Nanobody mutations against an unannotated Actinomycetes protein

The target is an unannotated protein from an Actinomycetes bacterium, possibly a single domain of it: MEPLRWALMEASSLNIHQVSFTSSLANTAIDAAERELHVRYGPFAELPGLEASTFEPPTGVFLVATNSLGVVGGVGVRGITPHIGEVKRLWVHDEARRQGVASSLMSAVEEASCDLGFSMLVLETGPLQPEAVSLYHSLGFDQVDELPVSVSTHHEAIRFTKQIRA

The starting nanobody, numbered sequentially rather than by an antibody scheme: EVQLAESGGGLVEPGGSLRLSCAASGRTLEIYALGWGRQAPGKQRELVATIKKDGTTKYVDSVKGRFTISRDNAKNTVYLQMNSLKPEDTAVYYCNARIDGGGDWILESWGQGTQVTVSS

Computed backbone of the complex, before any changes:
């Protein structure tokens, strides 16, 4: 089937929409992202608690991507200041990778961030995630030595900022 | 990147004690969560003890009360005190250092391992 395979339709079936951070769709995306982090740390892995209210309007938003197979990605943004949002929890399902899902999620969260009144997005990623680094460069993020606001800054973090429309 | 080197393993009789040390270089340990894992023959590696940078510790049930993890940031070293050793504790023990980037990324390093053998 690679006939219409490529084709087709997968591209047209992607749906990106806002959900409550505590919804079952958000939990699916967050649990999947968490599982990827837990693979080497098992029951001792403890993610920092995220306050659900910071990912709800008007202070933030959480988005999921779905297709005919289910939840295939997620991303959130939370306000660090009234004008600066932090992007967190970008995740794309392995079977949906290289189909533009991450780029679509990031475009959607940028648009939602503008609607929330943010003029800048910030984020951190790790030194062992070259695909993420390449993605953020391709989306117009600038790599910086330090963020303009303090988030969970670690010496090893790779940091990005992007001015978005105010 | 932090580099980790374990020492202190050896042969010990059941009921005996050993103290493992792990020296770090390249980076200070102060910002890391630290741990000890072990891999018995034919089994997967498992973490058995962890210590956060704030000093909070956790242990798997099979070693609670017998093993104590500690850290000495001034010496850039993490320790595992192992008491009341049992044959099932026989394994290669690995030091672990981890930074969790707010749930969005991880940087993790393991040492090369030190053998602990508990046998009469």
């Amino acid at each position: 089937m690679e006939p219409l395979r490529w084709a087709l339709m997968e591209a047209s079936s992607l749906n990106i929409h806002q959900v409550s951070f505590t919804s079952s769709l958000a939990n699916t995306a967050i649990d999947a992202a968490e599982r990827e982090l837990h693979v080497r740390y098992g029951p001792f892995a403890e993610l920092p608690g995220l306050e659900a209210s910071t990912f709800e309007p008007p202070t933030g938003v959480f988005l999921v991507a779905t297709n005919s197979l289910g939840v295939v990605g997620g991303v959130g943004v939370r306000g660090i200041t009234p004008h600066i949002g932090e992007v967190k929890r970008l995740w794309v399902h392995d079977e949906a990778r290289r189909q533009g899902v991450a780029s679509s999620l990031m475009s959607a969260v940028e648009e939602a961030s503008c609607d929330l009144g943010f003029s800048m997005l910030v984020l951190e990623t790790g030194p062992l995630q070259p695909e993420a680094v390449s993605l953020y460069h391709s989306l117009g993020f600038d790599q910086v030595d330090e963020l303009p606001v303090s988030v969970s800054t670690h010496h090893e973090a790779i940091r990005f900022t992007k001015q978005i429309r105010a | 990147e932090v580099q980790l080197a374990e020492s202190g393993g050896g042969l010990v009789e059941p009921g005996g004690s050993l103290r493992l040390s792990c020296a770090a270089s390249g980076r200070t340990l102060e910002i890391y969560a630290l741990g000890w894992g072990r891999q018995a023959p034919g089994k997967q590696r498992e973490l058995v003890a962890t210590i956060k940078k704030d000093g909070t510790t956790k242990y798997v049930d099979s070693v609670k009360g017998r093993f104590t993890i500690s850290r000495d940031n001034a010496k850039n070293t993490v320790y595992l005190q192992m008491n009341s050793l049992k044959p099932e504790d026989t394994a290669v023990y690995y030091c672990n250092a981890r930074i969790d980037g707010g749930g969005d990324w991880i940087l993790e390093s393991w040492g090369q391992g030190t053998q602990v053998t508990v046998s009469s």

All structures and outcomes here are computed predictions, not measurements of binding.

1. Mutating the nanobody's lysine 58 to tyrosine, glycine 101 to leucine and glycine 103 to valine made predicted affinity far lower. Lys58 had rested on target Phe44 and formed a salt bridge with target Glu46, which tyrosine cannot do. The glycines only grazed the target but may have allowed CDR3, the third binding loop, to bend. No reliable pose emerged, and the starting sequence remained the baseline.

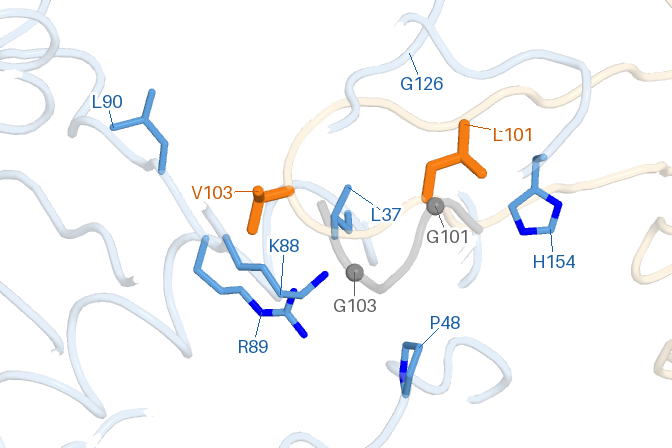
Glycine 103 to valine and glycine 101 to leucine, overlaid on the earlier pose near target Arg89 and His154, with old side chains gray, new ones orange and target residues blue. Only one of the repeated predictions is pictured each time, with dashes for its possible hydrogen bonds; a bond that most other predictions lack is treated as absent in the text.

2. With threonine 50 to valine and tryptophan 105 to threonine, the modelled interaction got weaker. Thr50 had touched target Phe44, while Trp105 lay against target Thr125, Gly126, Pro127, His154, Glu156 and Ala157. The new placement was uncertain, but a small threonine probably could not cover that broad surface.

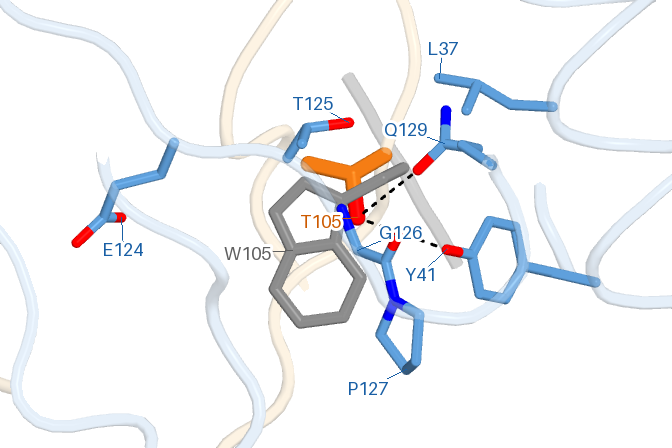
Tryptophan 105 to threonine, with target Thr125, Gly126 and Pro127.

3. Lysine 58 to arginine plus tryptophan 105 to phenylalanine was expected to be a weaker binder. Both mutations were conservative, keeping a positive charge for target Glu46 and an aromatic ring at binder position 105, yet the model could not settle on a pose. Exact size and shape may have mattered at either site.

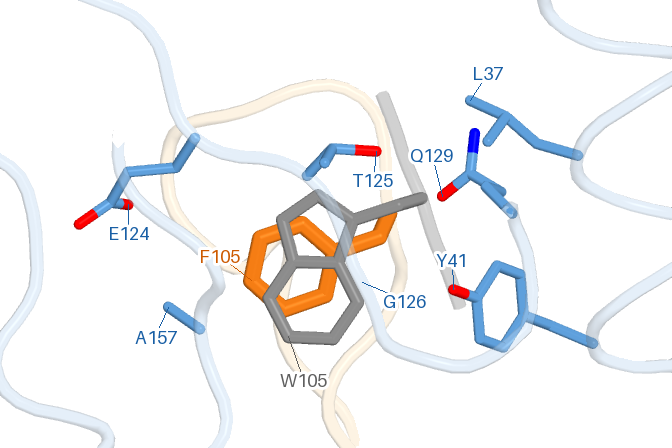
Tryptophan 105 to phenylalanine, with target Thr125, Gly126 and Ala157.

4. The design carrying tyrosine 32 to glycine and lysine 58 to histidine was inferior by the score. Tyr32 had only brushed target Glu156, though it may have supported the nanobody's loops. Histidine, shorter and mostly uncharged, would be a poor stand-in for lysine opposite target Glu46. No dependable pose was available to check either idea.

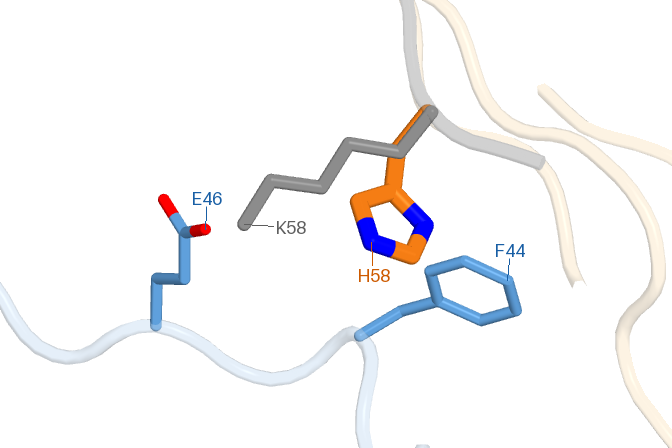
Lysine 58 to histidine, overlaid on the earlier pose beside target Phe44 and Glu46.

5. Arginine 27 to alanine, aspartate 100 to asparagine, glycine 103 to proline and aspartate 104 to glutamate together lowered predicted affinity. Arg27 had paired with target Glu156, and Asp100 was peripheral. Asp104 had made salt bridges with target Lys88 and Arg89 and a hydrogen bond to the latter's backbone. A longer acid beside a rigid proline might have upset that geometry, although the resulting pose was unreliable.

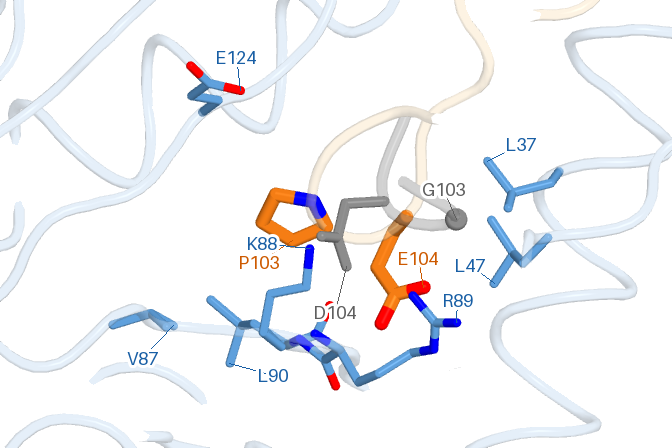
Aspartate 104 to glutamate and glycine 103 to proline, with target Lys88 and Arg89.

6. Lysine 58 to histidine, this time with glycine 103 to arginine, left the nanobody less likely to bind, by the model. It had no well-defined pose. Besides endangering the salt bridge to target Glu46, the pair put a bulky positive side chain where glycine had skirted target Arg89, inviting crowding or repulsion.

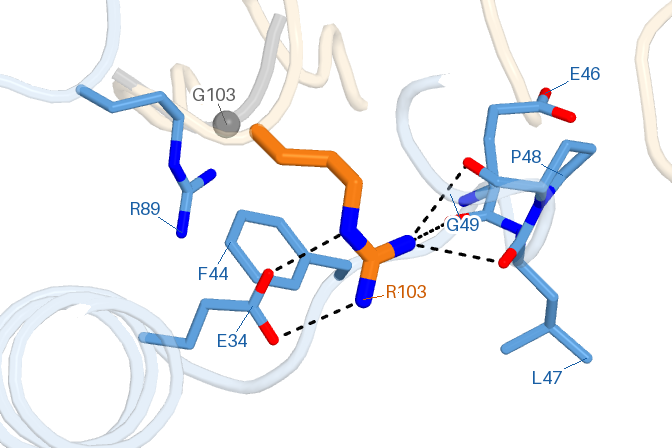
Glycine 103 to arginine, with target Leu47, Pro48 and Arg89.

7. Predicted affinity was higher after threonine 50 to isoleucine, tyrosine 59 to aspartate and aspartate 100 to tyrosine. Ile50 kept the contact with target Phe44, offering it a more hydrophobic partner, and position 59 stayed marginal. Asp100 had hovered near target Glu46, Pro48 and His154, whereas Tyr100 packed against target Ala45. Replacing an acid near another acid with a ring plausibly helped, but no mutation was tested alone. All three entered the baseline.

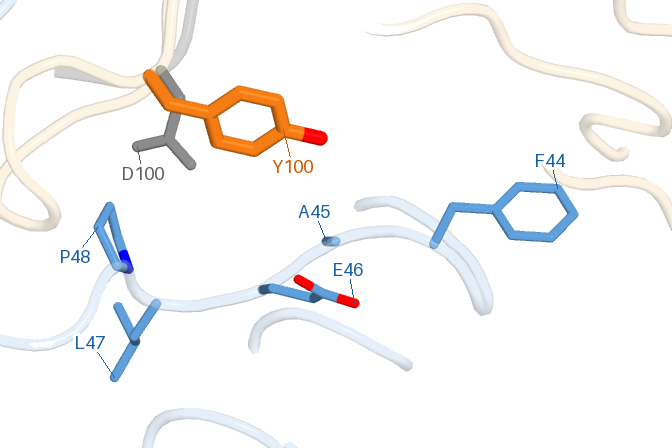
Aspartate 100 to tyrosine, with the target loop from Phe44 to Pro48.

8. The modelled interaction became much weaker with arginine 98 to tyrosine, glycine 102 to tyrosine, glycine 103 to glutamate and aspartate 104 to leucine. In the baseline, Arg98 hydrogen-bonded to the backbone of target Tyr41, Gly102's backbone bonded to target Lys88, and Asp104 paired with that lysine's charge. Removing both charged side chains and both glycines probably undid this network, and no credible pose remained.

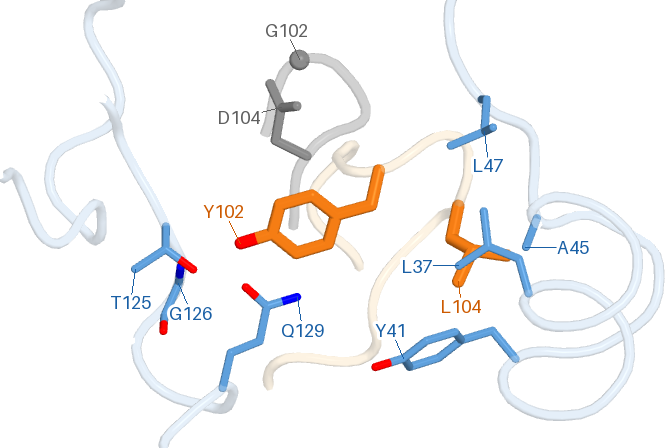
Glycine 102 to tyrosine and aspartate 104 to leucine, overlaid on the earlier pose near target Leu37, Tyr41 and Gln129.

9. Isoleucine 31 to histidine with leucine 107 to tyrosine was superior by the score. Neither residue at position 31 made steady contact. Tyr107 covered target Pro127, Leu128 and Glu156 as leucine had, and its ring may have suited the proline better. Elsewhere, binder Tyr32 gained a hydrogen bond to target Glu156, and Trp105 traded target Pro127 for Glu124. Although binder Asp104 moved near the like-charged target Glu86, this design became the baseline.

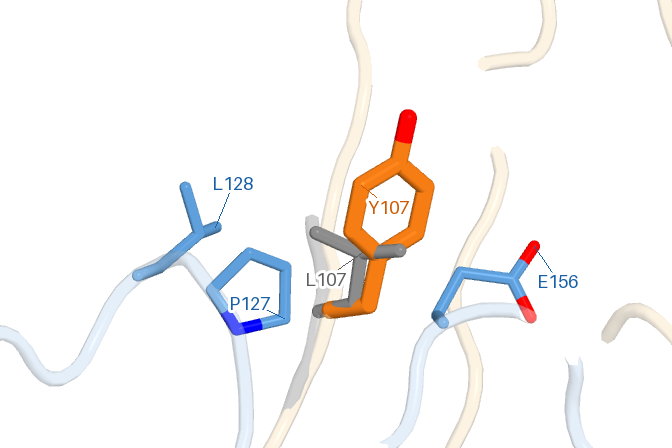
Leucine 107 to tyrosine, with target Pro127, Leu128 and Glu156.

10. Leucine 34 to methionine and aspartate 54 to serine gave what was expected to be a weaker binder. Neither position held the target before or after. Binder Ile106 lost a backbone hydrogen bond to target Gln129, but His31 gained contact with target His155, and Asp104 left target Glu86 and paired with target Arg89. These mixed shifts did not clearly explain the decline.

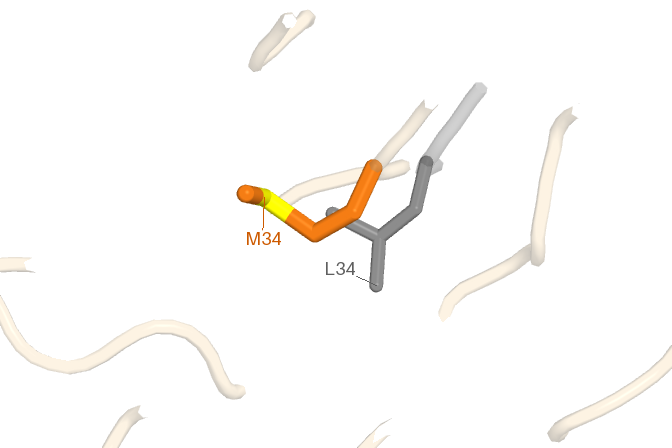
Leucine 34 to methionine, with no target residue near enough to draw.

11. Leucine 34 to methionine, lysine 52 to leucine, lysine 53 to arginine and glutamate 108 to aspartate strengthened the modelled interaction. Only position 108 even grazed the target, at Tyr41 and Leu128, so the effect was probably indirect. Binder Tyr100 gained packing on target Pro48 and a hydrogen bond to the backbone of target Phe44. Asp104 moved away from target Glu86, and its backbone bonded to target Gln129. Arg98 lost its packing on target Tyr41, as did Trp105 on target Glu124. All four mutations were kept, including Met34, whose effect alone remained unknown.

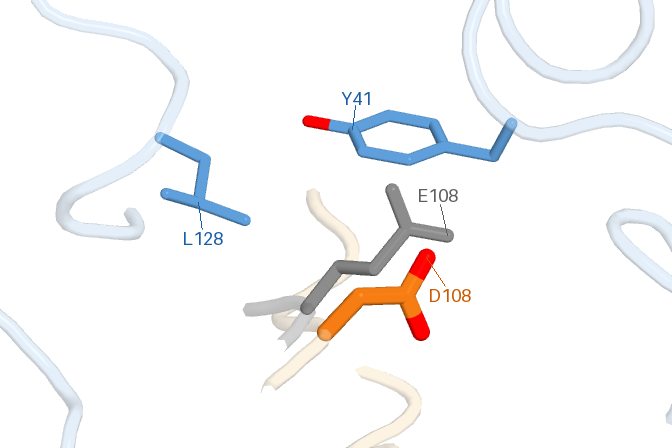
Glutamate 108 to aspartate, with target Tyr41 and Leu128.

12. Aspartate 59 to tyrosine, tryptophan 105 to glutamine and aspartate 108 to valine made binding far less likely, by the model, which found no convincing pose. Positions 59 and 108 had been at the fringe. The likeliest cause was losing Trp105, whose large flat ring had packed against target Thr125, Gly126, His154 and Ala157.

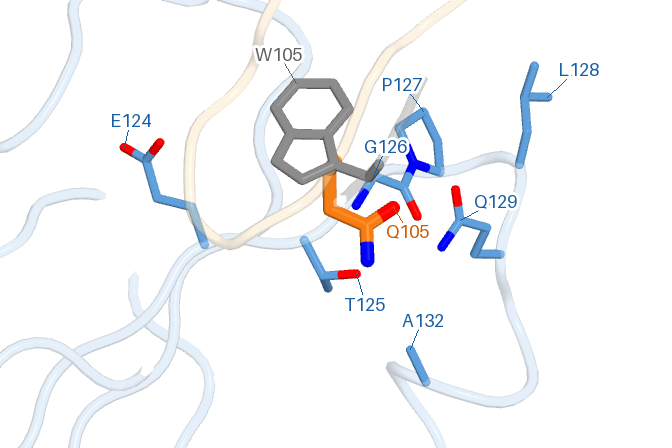
Tryptophan 105 to glutamine, overlaid on the earlier pose beside target Thr125, Gly126 and Pro127.

13. Histidine 31 to valine, leucine 52 to lysine, glycine 103 to tyrosine and isoleucine 106 to phenylalanine sharply lowered predicted affinity. The first two sites had no steady contacts. Ile106 had nestled against target Tyr41 and Ala45, with backbone hydrogen bonds to target Tyr41 and Gln129. Rings at 103 and 106 may have overcrowded the loop, though the pose was too uncertain to tell.

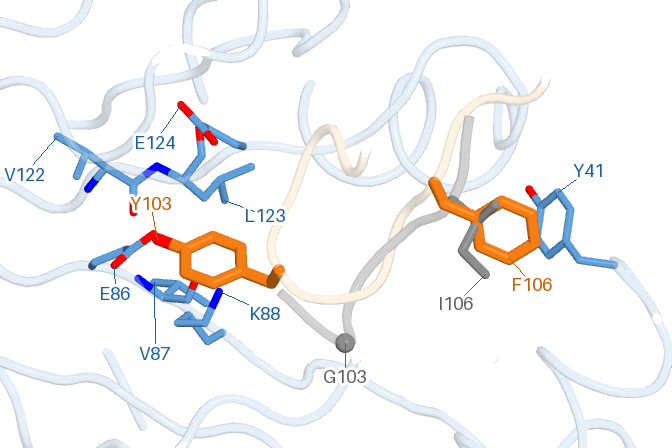
Glycine 103 to tyrosine and isoleucine 106 to phenylalanine, overlaid on the earlier pose near target Tyr41, Lys88 and Glu124.

14. Tyrosine 32 to asparagine with arginine 98 to isoleucine was far inferior by the score. Tyr32 had packed against and hydrogen-bonded to target Glu156, which asparagine may be too short to reach. Isoleucine's side chain cannot reproduce Arg98's hydrogen bond to the backbone of target Tyr41. The design had no trustworthy placement.

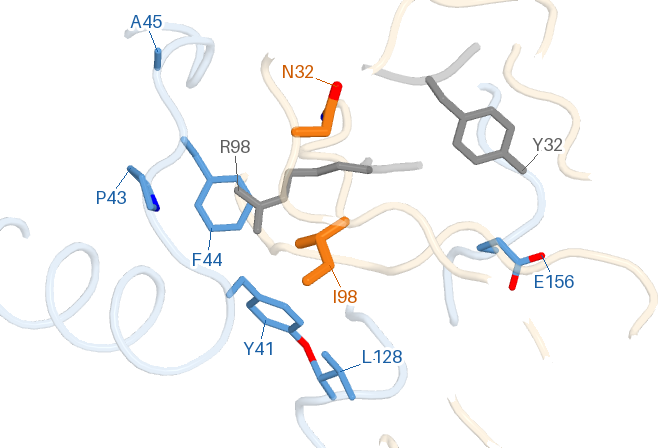
Arginine 98 to isoleucine and tyrosine 32 to asparagine, with target Tyr41 and Glu156.

15. With tyrosine 100 to phenylalanine, aspartate 104 to serine and aspartate 108 to leucine, the nanobody was expected to be a much weaker binder. Phenylalanine lacks the hydroxyl that presumably linked Tyr100 to the backbone of target Phe44, and serine cannot form Asp104's salt bridge with target Lys88. Position 108 had contributed little contact. With no clear pose, the causes could not be separated.

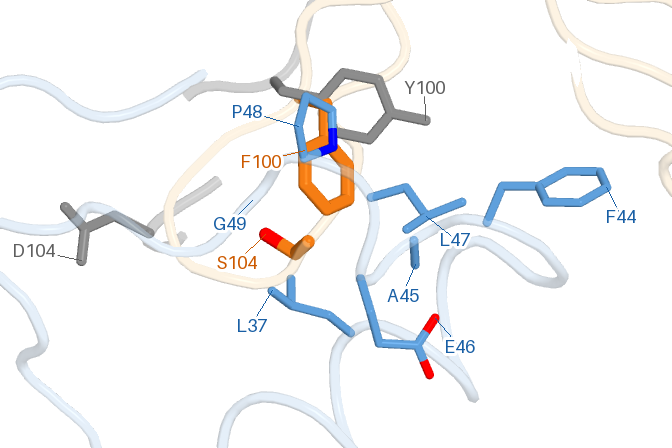
Tyrosine 100 to phenylalanine and aspartate 104 to serine, overlaid on the earlier pose near target Phe44, Ala45 and Pro48.

Design 11 was the best overall, far ahead of the start by the score, with a moderately confident predicted interface. It combined the mutations from designs 7, 9 and 11: EVQLAESGGGLVEPGGSLRLSCAASGRTLEHYAMGWGRQAPGKQRELVAIILRDGTTKDVDSVKGRFTISRDNAKNTVYLQMNSLKPEDTAVYYCNARIYGGGDWIYDSWGQGTQVTVSS

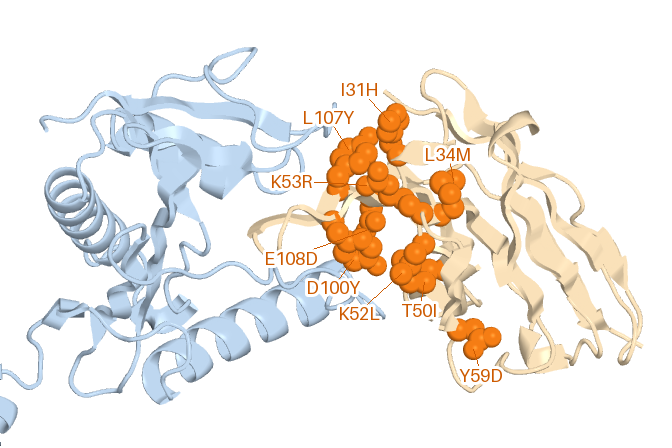
The final complex, with the target pale blue, the nanobody pale orange and side chains that differ from the start as orange spheres.

The predictions favor surrounding target Phe44 with hydrocarbon, supplied by binder Leu47, Ile50, Val60 and the stem of Lys58. In CDR3 they favor Arg98 bonding to the backbone of target Tyr41, Tyr100 against the target's Phe44 to Pro48 loop, a short acid at 104 for target Lys88, and Ile106 against target Tyr41 and Ala45. Large aromatics suit the remaining surface: Trp105 on target Thr125, Gly126, His154 and Ala157, Tyr107 on target Pro127 and Leu128, and Tyr32 at target Glu156.

They argue against shrinking binder Tyr32 or Trp105, replacing Lys58, Arg98 or Asp104, and adding side chains to the glycines at 101 to 103. Every design combined mutations, so these preferences are inferences rather than isolated effects.